# Minibinder replacements against ribosomal RNA large subunit methyltransferase H

The target was bacterial ribosomal RNA large subunit methyltransferase H.

Target sequence: MKIRLISIGRTEDDYIRIGAEHFIRQLRVYNPLEEIRIKGVKAGVREDVSKSLDLEGEKILKRLNPRDRVILLDRLGKGMTSEAFACFLDEALKAPVRSVSFVIGSAEGVSGSIRKRSDGILSLSKMTLTHELTRLLLLEQIYRGFTILRGKRYHR

Starting binder sequence: MEAIRRLLRRDLRQLRRIYRRMRRRGASERALQHARDLLAAIEILLEGVRRAEEAGEGAEHYFSPDLLEVFQEMFAAFKRRHG

Backbone model:
Amino acid sequence: MKIRLISIGRTEDDYIRIGAEHFIRQLRVYNPLEEIRIKGVKAGVREDVSKSLDLEGEKILKRLNPRDRVILLDRLGKGMTSEAFACFLDEALKAPVRSVSFVIGSAEGVSGSIRKRSDGILSLSKMTLTHELTRLLLLEQIYRGFTILRGKRYHR
Amino acid sequence: MEAIRRLLRRDLRQLRRIYRRMRRRGASERALQHARDLLAAIEILLEGVRRAEEAGEGAEHYFSPDLLEVFQEMFAAFKRRHG
Repeated sequence: MKIRLISIGRTEDDYIRIGAEHFIRQLRVYNPLEEIRIKGVKAGVREDVSKSLDLEGEKILKRLNPRDRVILLDRLGKGMTSEAFACFLDEALKAPVRSVSFVIGSAEGVSGSIRKRSDGILSLSKMTLTHELTRLLLLEQIYRGFTILRGKRYHR
Repeated sequence: MEAIRRLLRRDLRQLRRIYRRMRRRGASERALQHARDLLAAIEILLEGVRRAEEAGEGAEHYFSPDLLEVFQEMFAAFKRRHG
């Protein structure tokens, strides 16, 4: 079974890319993660934000399968402890799904179609985080979730 | 634990000074957002340290040691660009 991360944006900030690649590499020991970066759609005039989100949503939906378990990242979603998230990963990986697909939208969020498609909404922090920082922290938490499941603990 | 907390508080003060200077000099919104991301990351790490201290545990119970190292690398790169 595969874990996937679908995010809107470009890998332009070297500091995020280096950190993200670090955790993706570490995850190969446990459960490889497929990262899918989708180029965002520019918002033009004020009315085009909803249209841009719909176009981005279409691109995201094309990468999803009906048998995927889709988890949307949103500040207003459900928070979890690291232990609860580890349990979530364990249960999701045992379930008869094609993949567990995490979705991070643009700074403007995601379309309603993506929200309707989502099987759950996860929050990493009540603070407002950029989508790039959310991406890095999610990768770290997935990595940490696997270390908890395997009984490994971080030491000093 | 005290050493990690002291380091993060020092980094926080330094980052705040750089951020204020960037604002005064009219840095781009992209650059300012970079600084705000690092500020948010420090706050998350400090919260983990606080919880570890209250529970009498090591910080590794609240965030991976790799996250601290990644943050230090990101902050060093940030200082080279904006410091």

All structures and binding effects described here were computed, not measured.

## A to K at position 40

Binder A40, in helix 2, grazed target M127, L129 and L133. The mutant was predicted to be a far weaker hit than the starting design, which remained the current lead. No reliable pose emerged, perhaps because a long, charged lysine could not fit against this hydrophobic patch.

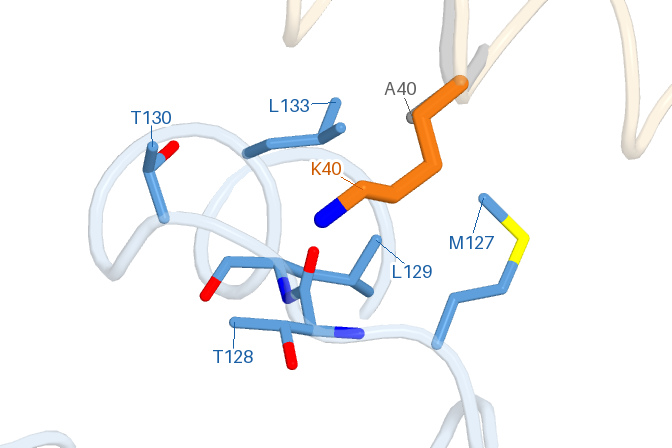
A to K at position 40, overlaid on the earlier pose near target M127, L129 and L133, with the old side chain gray, the new one orange and target residues blue. Dashes in these pictures mark polar contacts in a single prediction; the text goes by what most predictions agree on, which may be fewer bonds.

## H to A at position 34, L to M at position 45

In helix 2, H34 rested against target Y15, while L45 had no lasting target contact. The pair was expected to improve binding greatly and became the current lead. A34 still touched Y15, and M45 stayed off the target. Binder A77 and F78 now met Y15, and M74 reached target I18. The smaller alanine may have let helix 3 settle around Y15, though neither replacement was tested alone.

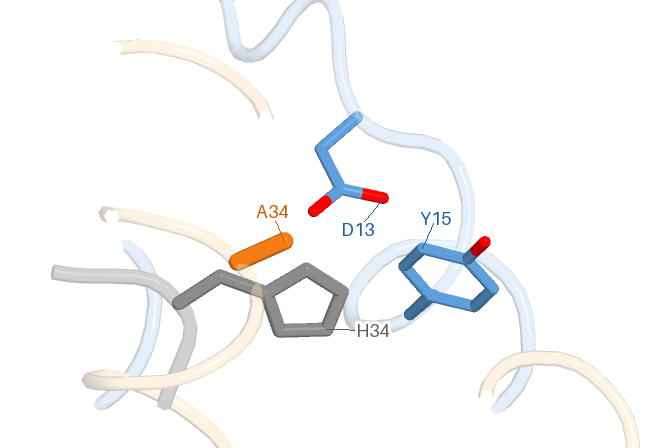
H to A at position 34, with target D13 and Y15.

## A to M at position 34, E to M at position 60

A34 lay against target Y15, and loop residue E60 made a backbone hydrogen bond to target R144. In the model, the mutant engaged the target less tightly than the current lead, which was kept. M34 retained Y15 and binder R30 gained a salt bridge to target D13, but M60 lost touch with the target. Crowding at Y15 or the missing loop bond could have been responsible.

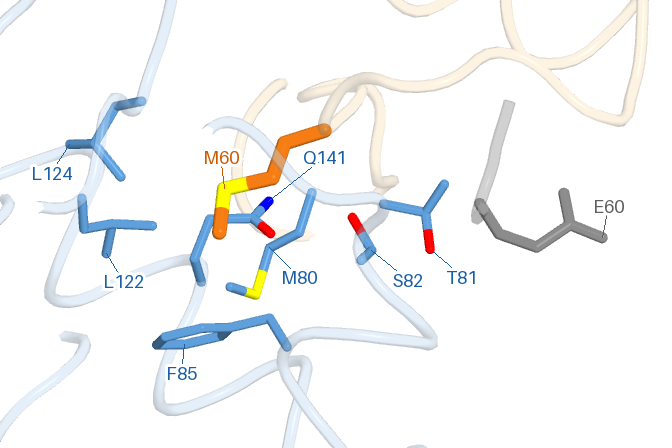
E to M at position 60, with the old binder overlaid on the new pose near target S82, F85 and Q141.

## H to G at position 61, A to E at position 77

Loop residue H61 brushed target S82, E83 and R144, and A77 in helix 3 touched target Y15. With both replacements, the binder was expected to bind about as tightly, so the current lead stood. G61 remained peripheral, while E77 touched Y15 and target I18. Both sites apparently had some latitude.

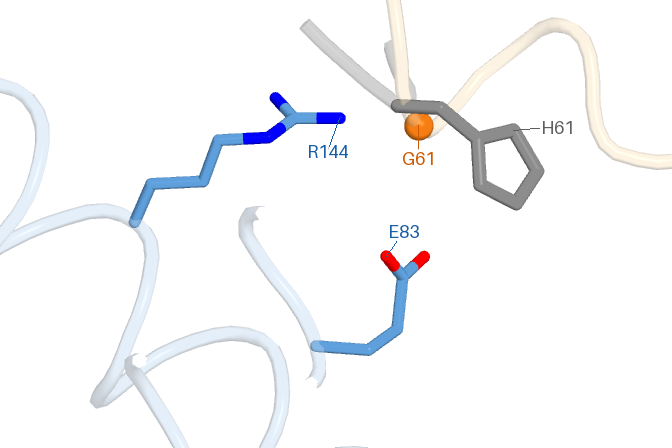
H to G at position 61, with target E83 and R144.

## A to L at position 41, I to V at position 44

In helix 2, A41 scarcely reached target L133, and I44 sat against target L137. Introducing the pair raised predicted affinity, and this mutant became the current lead. L41 packed against L133, and V44 kept L137. Leucine plausibly filled a hydrophobic gap, though the replacements were not separated. Binder D37 also ended up near the like charges of target D13 and E132.

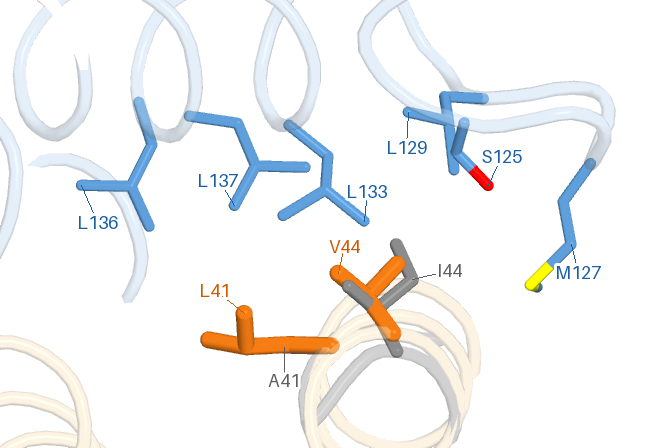
A to L at position 41 and I to V at position 44, with target L133, L136 and L137.

## L to F at position 41

L41 was nestled against target L133. Phenylalanine was predicted to make the binder a far looser partner and was not kept. F41 reached target L133, L136 and L137, but binder M74 lost target I18, and binder H82 lost a hydrogen bond to target Y15. The bulky ring may have pushed helix 3 out of place.

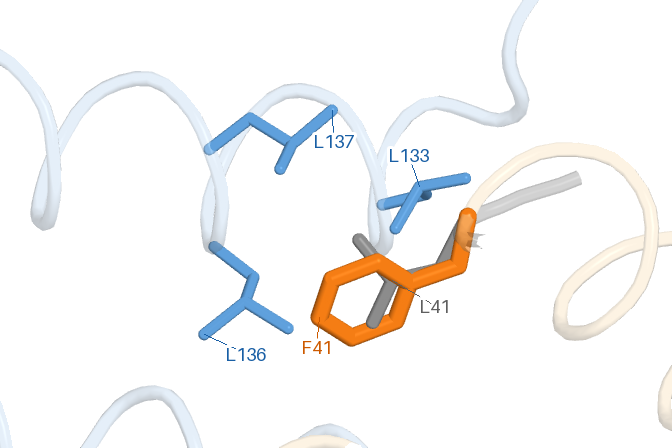
L to F at position 41, with target L133, L136 and L137.

## V to A at position 44, E to N at position 60

V44 touched target L137, and the E60 backbone bonded to target R144. The mutant was predicted to be a weaker hit than the current lead and was dropped. N60 preserved the backbone bond, but A44 fell short of L137, and binder E43 lost target M127. Thinner hydrophobic packing seemed the likelier cause.

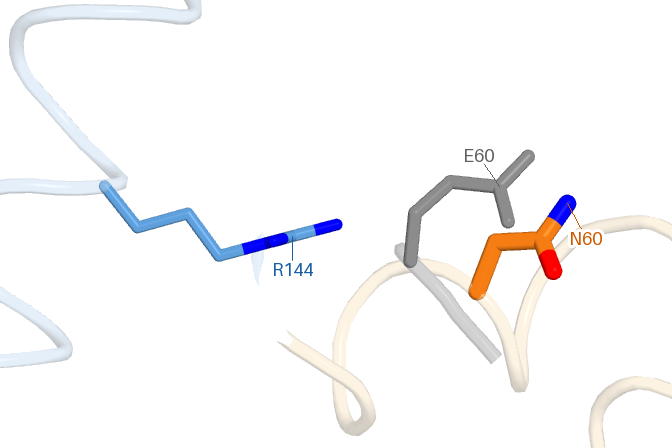
E to N at position 60, with target R144.

## V to F at position 70, A to G at position 77

In helix 3, V70 lay across target G19, H22 and F23, and A77 met target Y15. These replacements were expected to weaken binding greatly and were discarded. F70 added target I18, but G77 and binder A34 lost Y15, and binder L41 lost target L133. The ring may have wedged the partners apart, or glycine may have destabilized the helix.

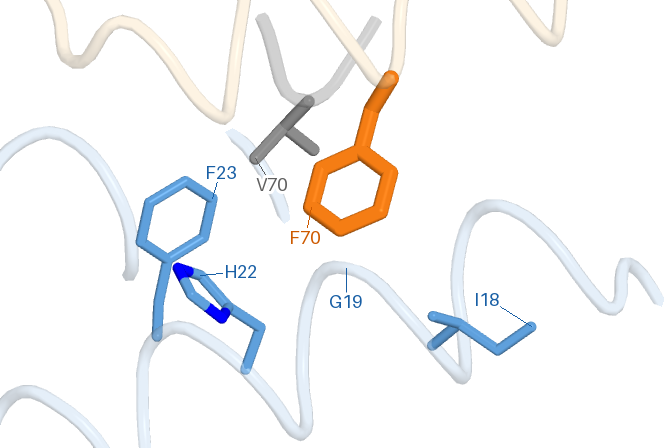
V to F at position 70, with target I18, G19, H22 and F23.

## D to E at position 66, L to D at position 67

In helix 3, D66 hydrogen-bonded to target H22 and touched F23 and Y143, while L67 covered target F23 and E140. The modelled mutant engaged the target far less tightly than the current lead and was set aside. E66 bonded to target H22, Q26 and Y143. D67 formed a salt bridge with target R144 but sat beside the negative E140, and neither new residue packed against F23. Lost hydrophobic cover and repulsion probably outweighed the added polar bonds.

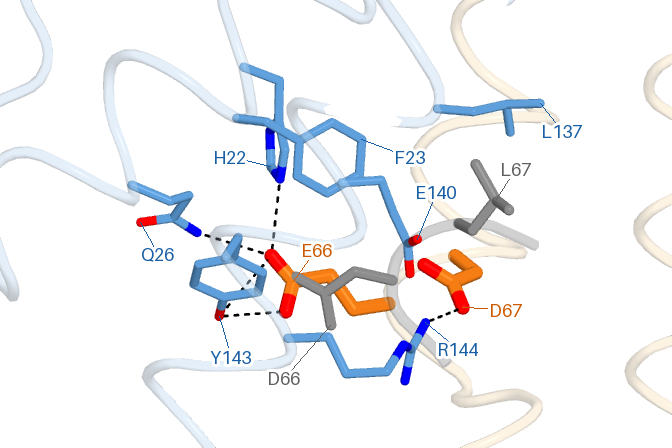
D to E at position 66 and L to D at position 67, with target H22, F23, E140 and R144.

## A to R at position 34

A34 sat against target Y15. With arginine, the binder was expected to bind less tightly, so alanine stayed. R34 gained a salt bridge to target D13 and a backbone hydrogen bond with Y15, yet binder D37 no longer packed against target T130. As with histidine and methionine, a large side chain here may have hindered a close fit.

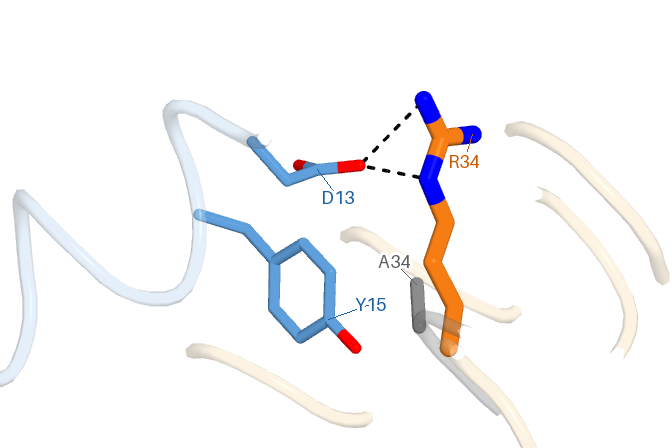
A to R at position 34, with target D13 and Y15.

## D to V at position 37

D37, in helix 2, hydrogen-bonded to target T130 and touched I16, close to the target's acidic D13 and E132. Introducing valine sharply lowered predicted affinity, leaving the current lead in place. V37 touched target I16 and L133 but could not bond to T130. That bond apparently mattered more than relieving the repulsion.

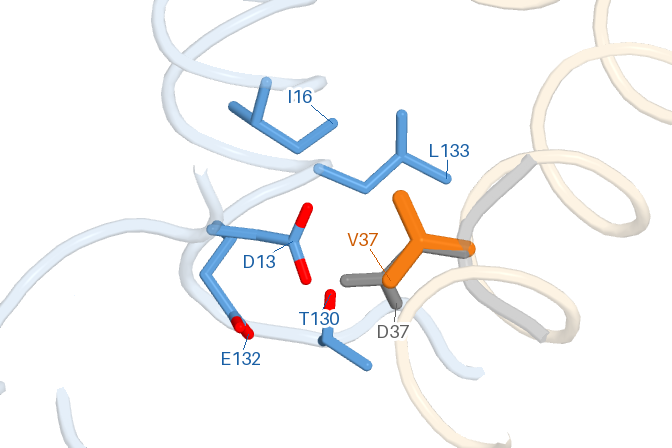
D to V at position 37, with target I16, T130 and L133.

## Y to G at position 62, D to Q at position 66

Loop residue Y62 made a backbone hydrogen bond to target Q141, and D66 bonded to target H22. The mutant was predicted to be an essentially unchanged partner and was not adopted. G62 only skimmed the target, Q66 bonded to target Y143 instead of H22, and binder F63 took over E60's backbone bond to target R144. These exchanges may have offset the losses.

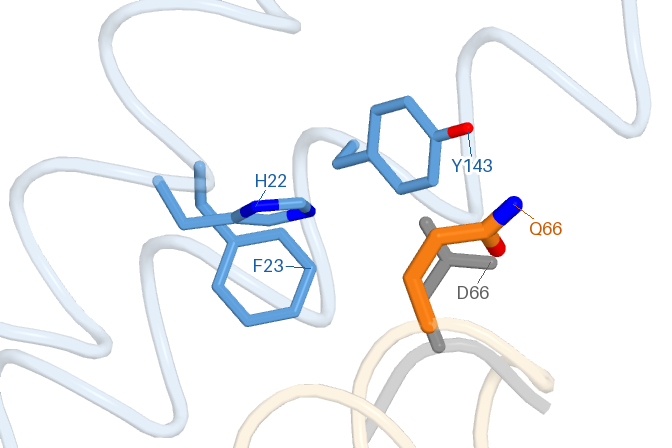
D to Q at position 66, with target H22, F23 and Y143.

## D to K at position 37, L to I at position 41

D37 bonded to target T130, and L41 touched target L133. The mutant was predicted to be a weaker hit, so the current lead stood. I41 kept L133, and K37 formed salt bridges with target D13 and E132. However, the T130 bond vanished, as did the bond from binder D66 to target H22. Matching charges seemingly did not compensate, though isoleucine may also have contributed.

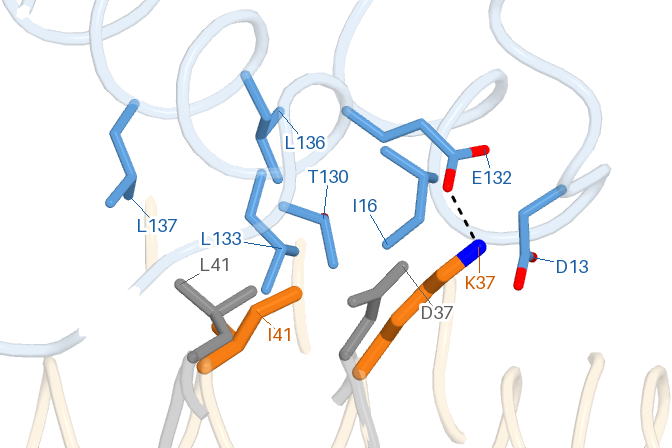
D to K at position 37 and L to I at position 41, with target D13, T130, E132 and L133.

## E to N at position 73, F to G at position 78

In helix 3, E73 grazed target I18, and F78 leaned on target Y15. The pair was expected to weaken binding severely and was not kept. No dependable pose was obtained. Losing the aromatic ring may have undermined packing at Y15, and both new residues tend to make poorer helices.

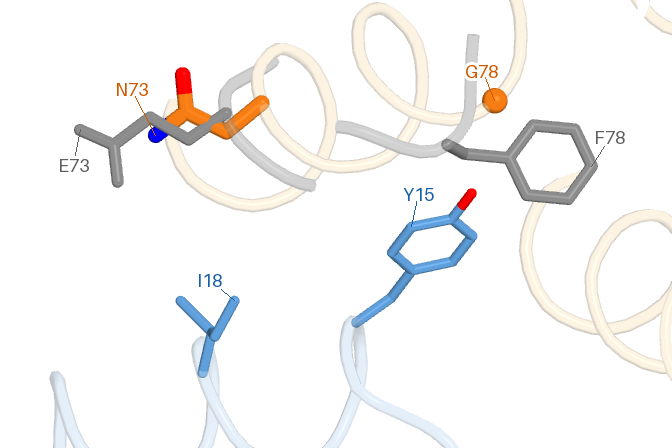
E to N at position 73 and F to G at position 78, with target Y15 and I18.

## D to N at position 37

D37 bonded to target T130 while facing the negative target residues D13 and E132. In the model, the asparagine mutant engaged the target more tightly and became the current lead. N37 kept the T130 bond, still touched target I16 and added a hydrogen bond to D13. The neutral amide probably removed repulsion while preserving the bond that valine and lysine had lost.

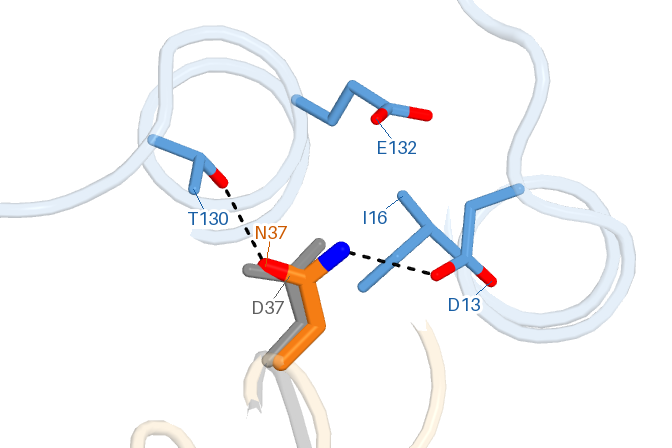
D to N at position 37, with target D13, I16, T130 and E132.

## A to G at position 40, F to Y at position 78

A40 lightly touched target M127 and L133, and F78 lay against target Y15. With both replacements, the binder was expected to bind about as tightly, and the current lead was retained. G40 made similarly faint contact, Y78 kept Y15, and binder V44 reached M127. Keeping position 40 small and position 78 aromatic probably preserved the fit.

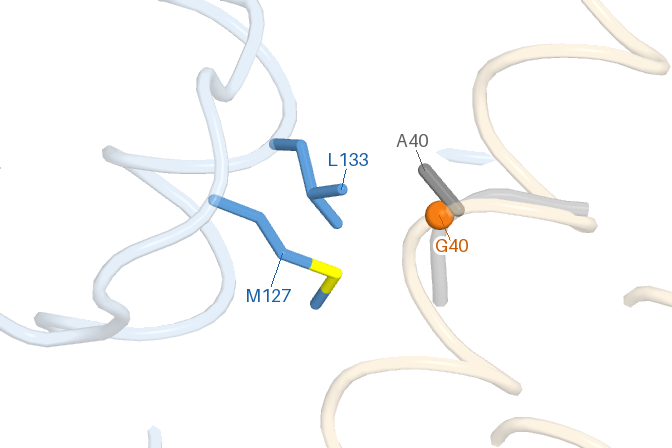
A to G at position 40, with target M127 and L133.

## E to D at position 53, Q to E at position 72

Neither E53 in helix 2 nor Q72 in helix 3 contacted the target consistently. Introducing the pair left predicted affinity about the same, and the current lead stood. D53 and E72 also stayed off the interface, which probably explained the tolerance.

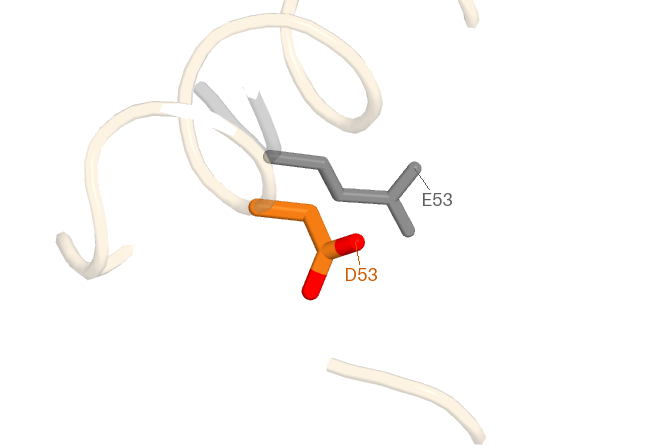
E to D at position 53, with no target residue near enough to draw.

## Final design

The best design carried H to A at position 34, D to N at position 37, A to L at position 41, I to V at position 44 and L to M at position 45. It was predicted to bind far better than the starting design, with a confidently modelled interface.

Final binder sequence: MEAIRRLLRRDLRQLRRIYRRMRRRGASERALQAARNLLALIEVMLEGVRRAEEAGEGAEHYFSPDLLEVFQEMFAAFKRRHG

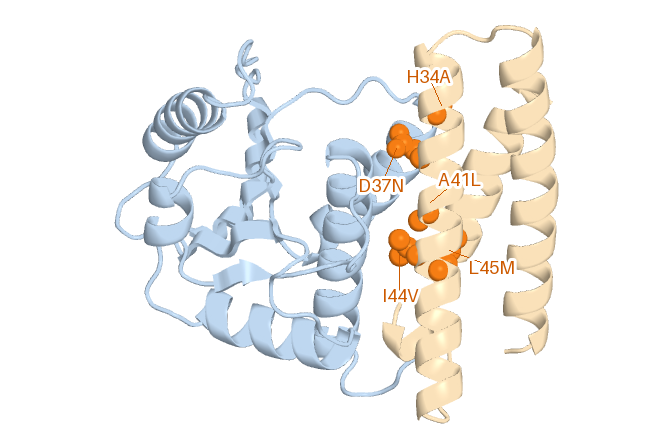
The final complex, with the target pale blue, the binder pale orange and side chains differing from the start as orange spheres.

## What the predictions favored

Target Y15 was best surrounded by a small residue at binder position 34, together with binder M74, A77, H82 and an aromatic ring at 78. Target L133 and L137 suited moderate aliphatic side chains, leucine at 41 and valine at 44, with a small residue at 40. Target F23 was covered by binder L67 and V70.

Among polar contacts, the predictions favored neutral asparagine at binder position 37, bonding to target T130 and D13. The binder's loop added hydrogen bonds to target E140 and R144, while position 66 tolerated glutamine in place of aspartate.

The predictions disfavored arginine at binder position 34, valine at 37, lysine at 40 and phenylalanine at 41. Paired replacements also cast doubt on alanine at 44, aspartate at 67, phenylalanine at 70 and glycine at 77 or 78. Extra salt bridges or broader contact did not rescue mutants that lost existing packing or the hydrogen bond to target T130.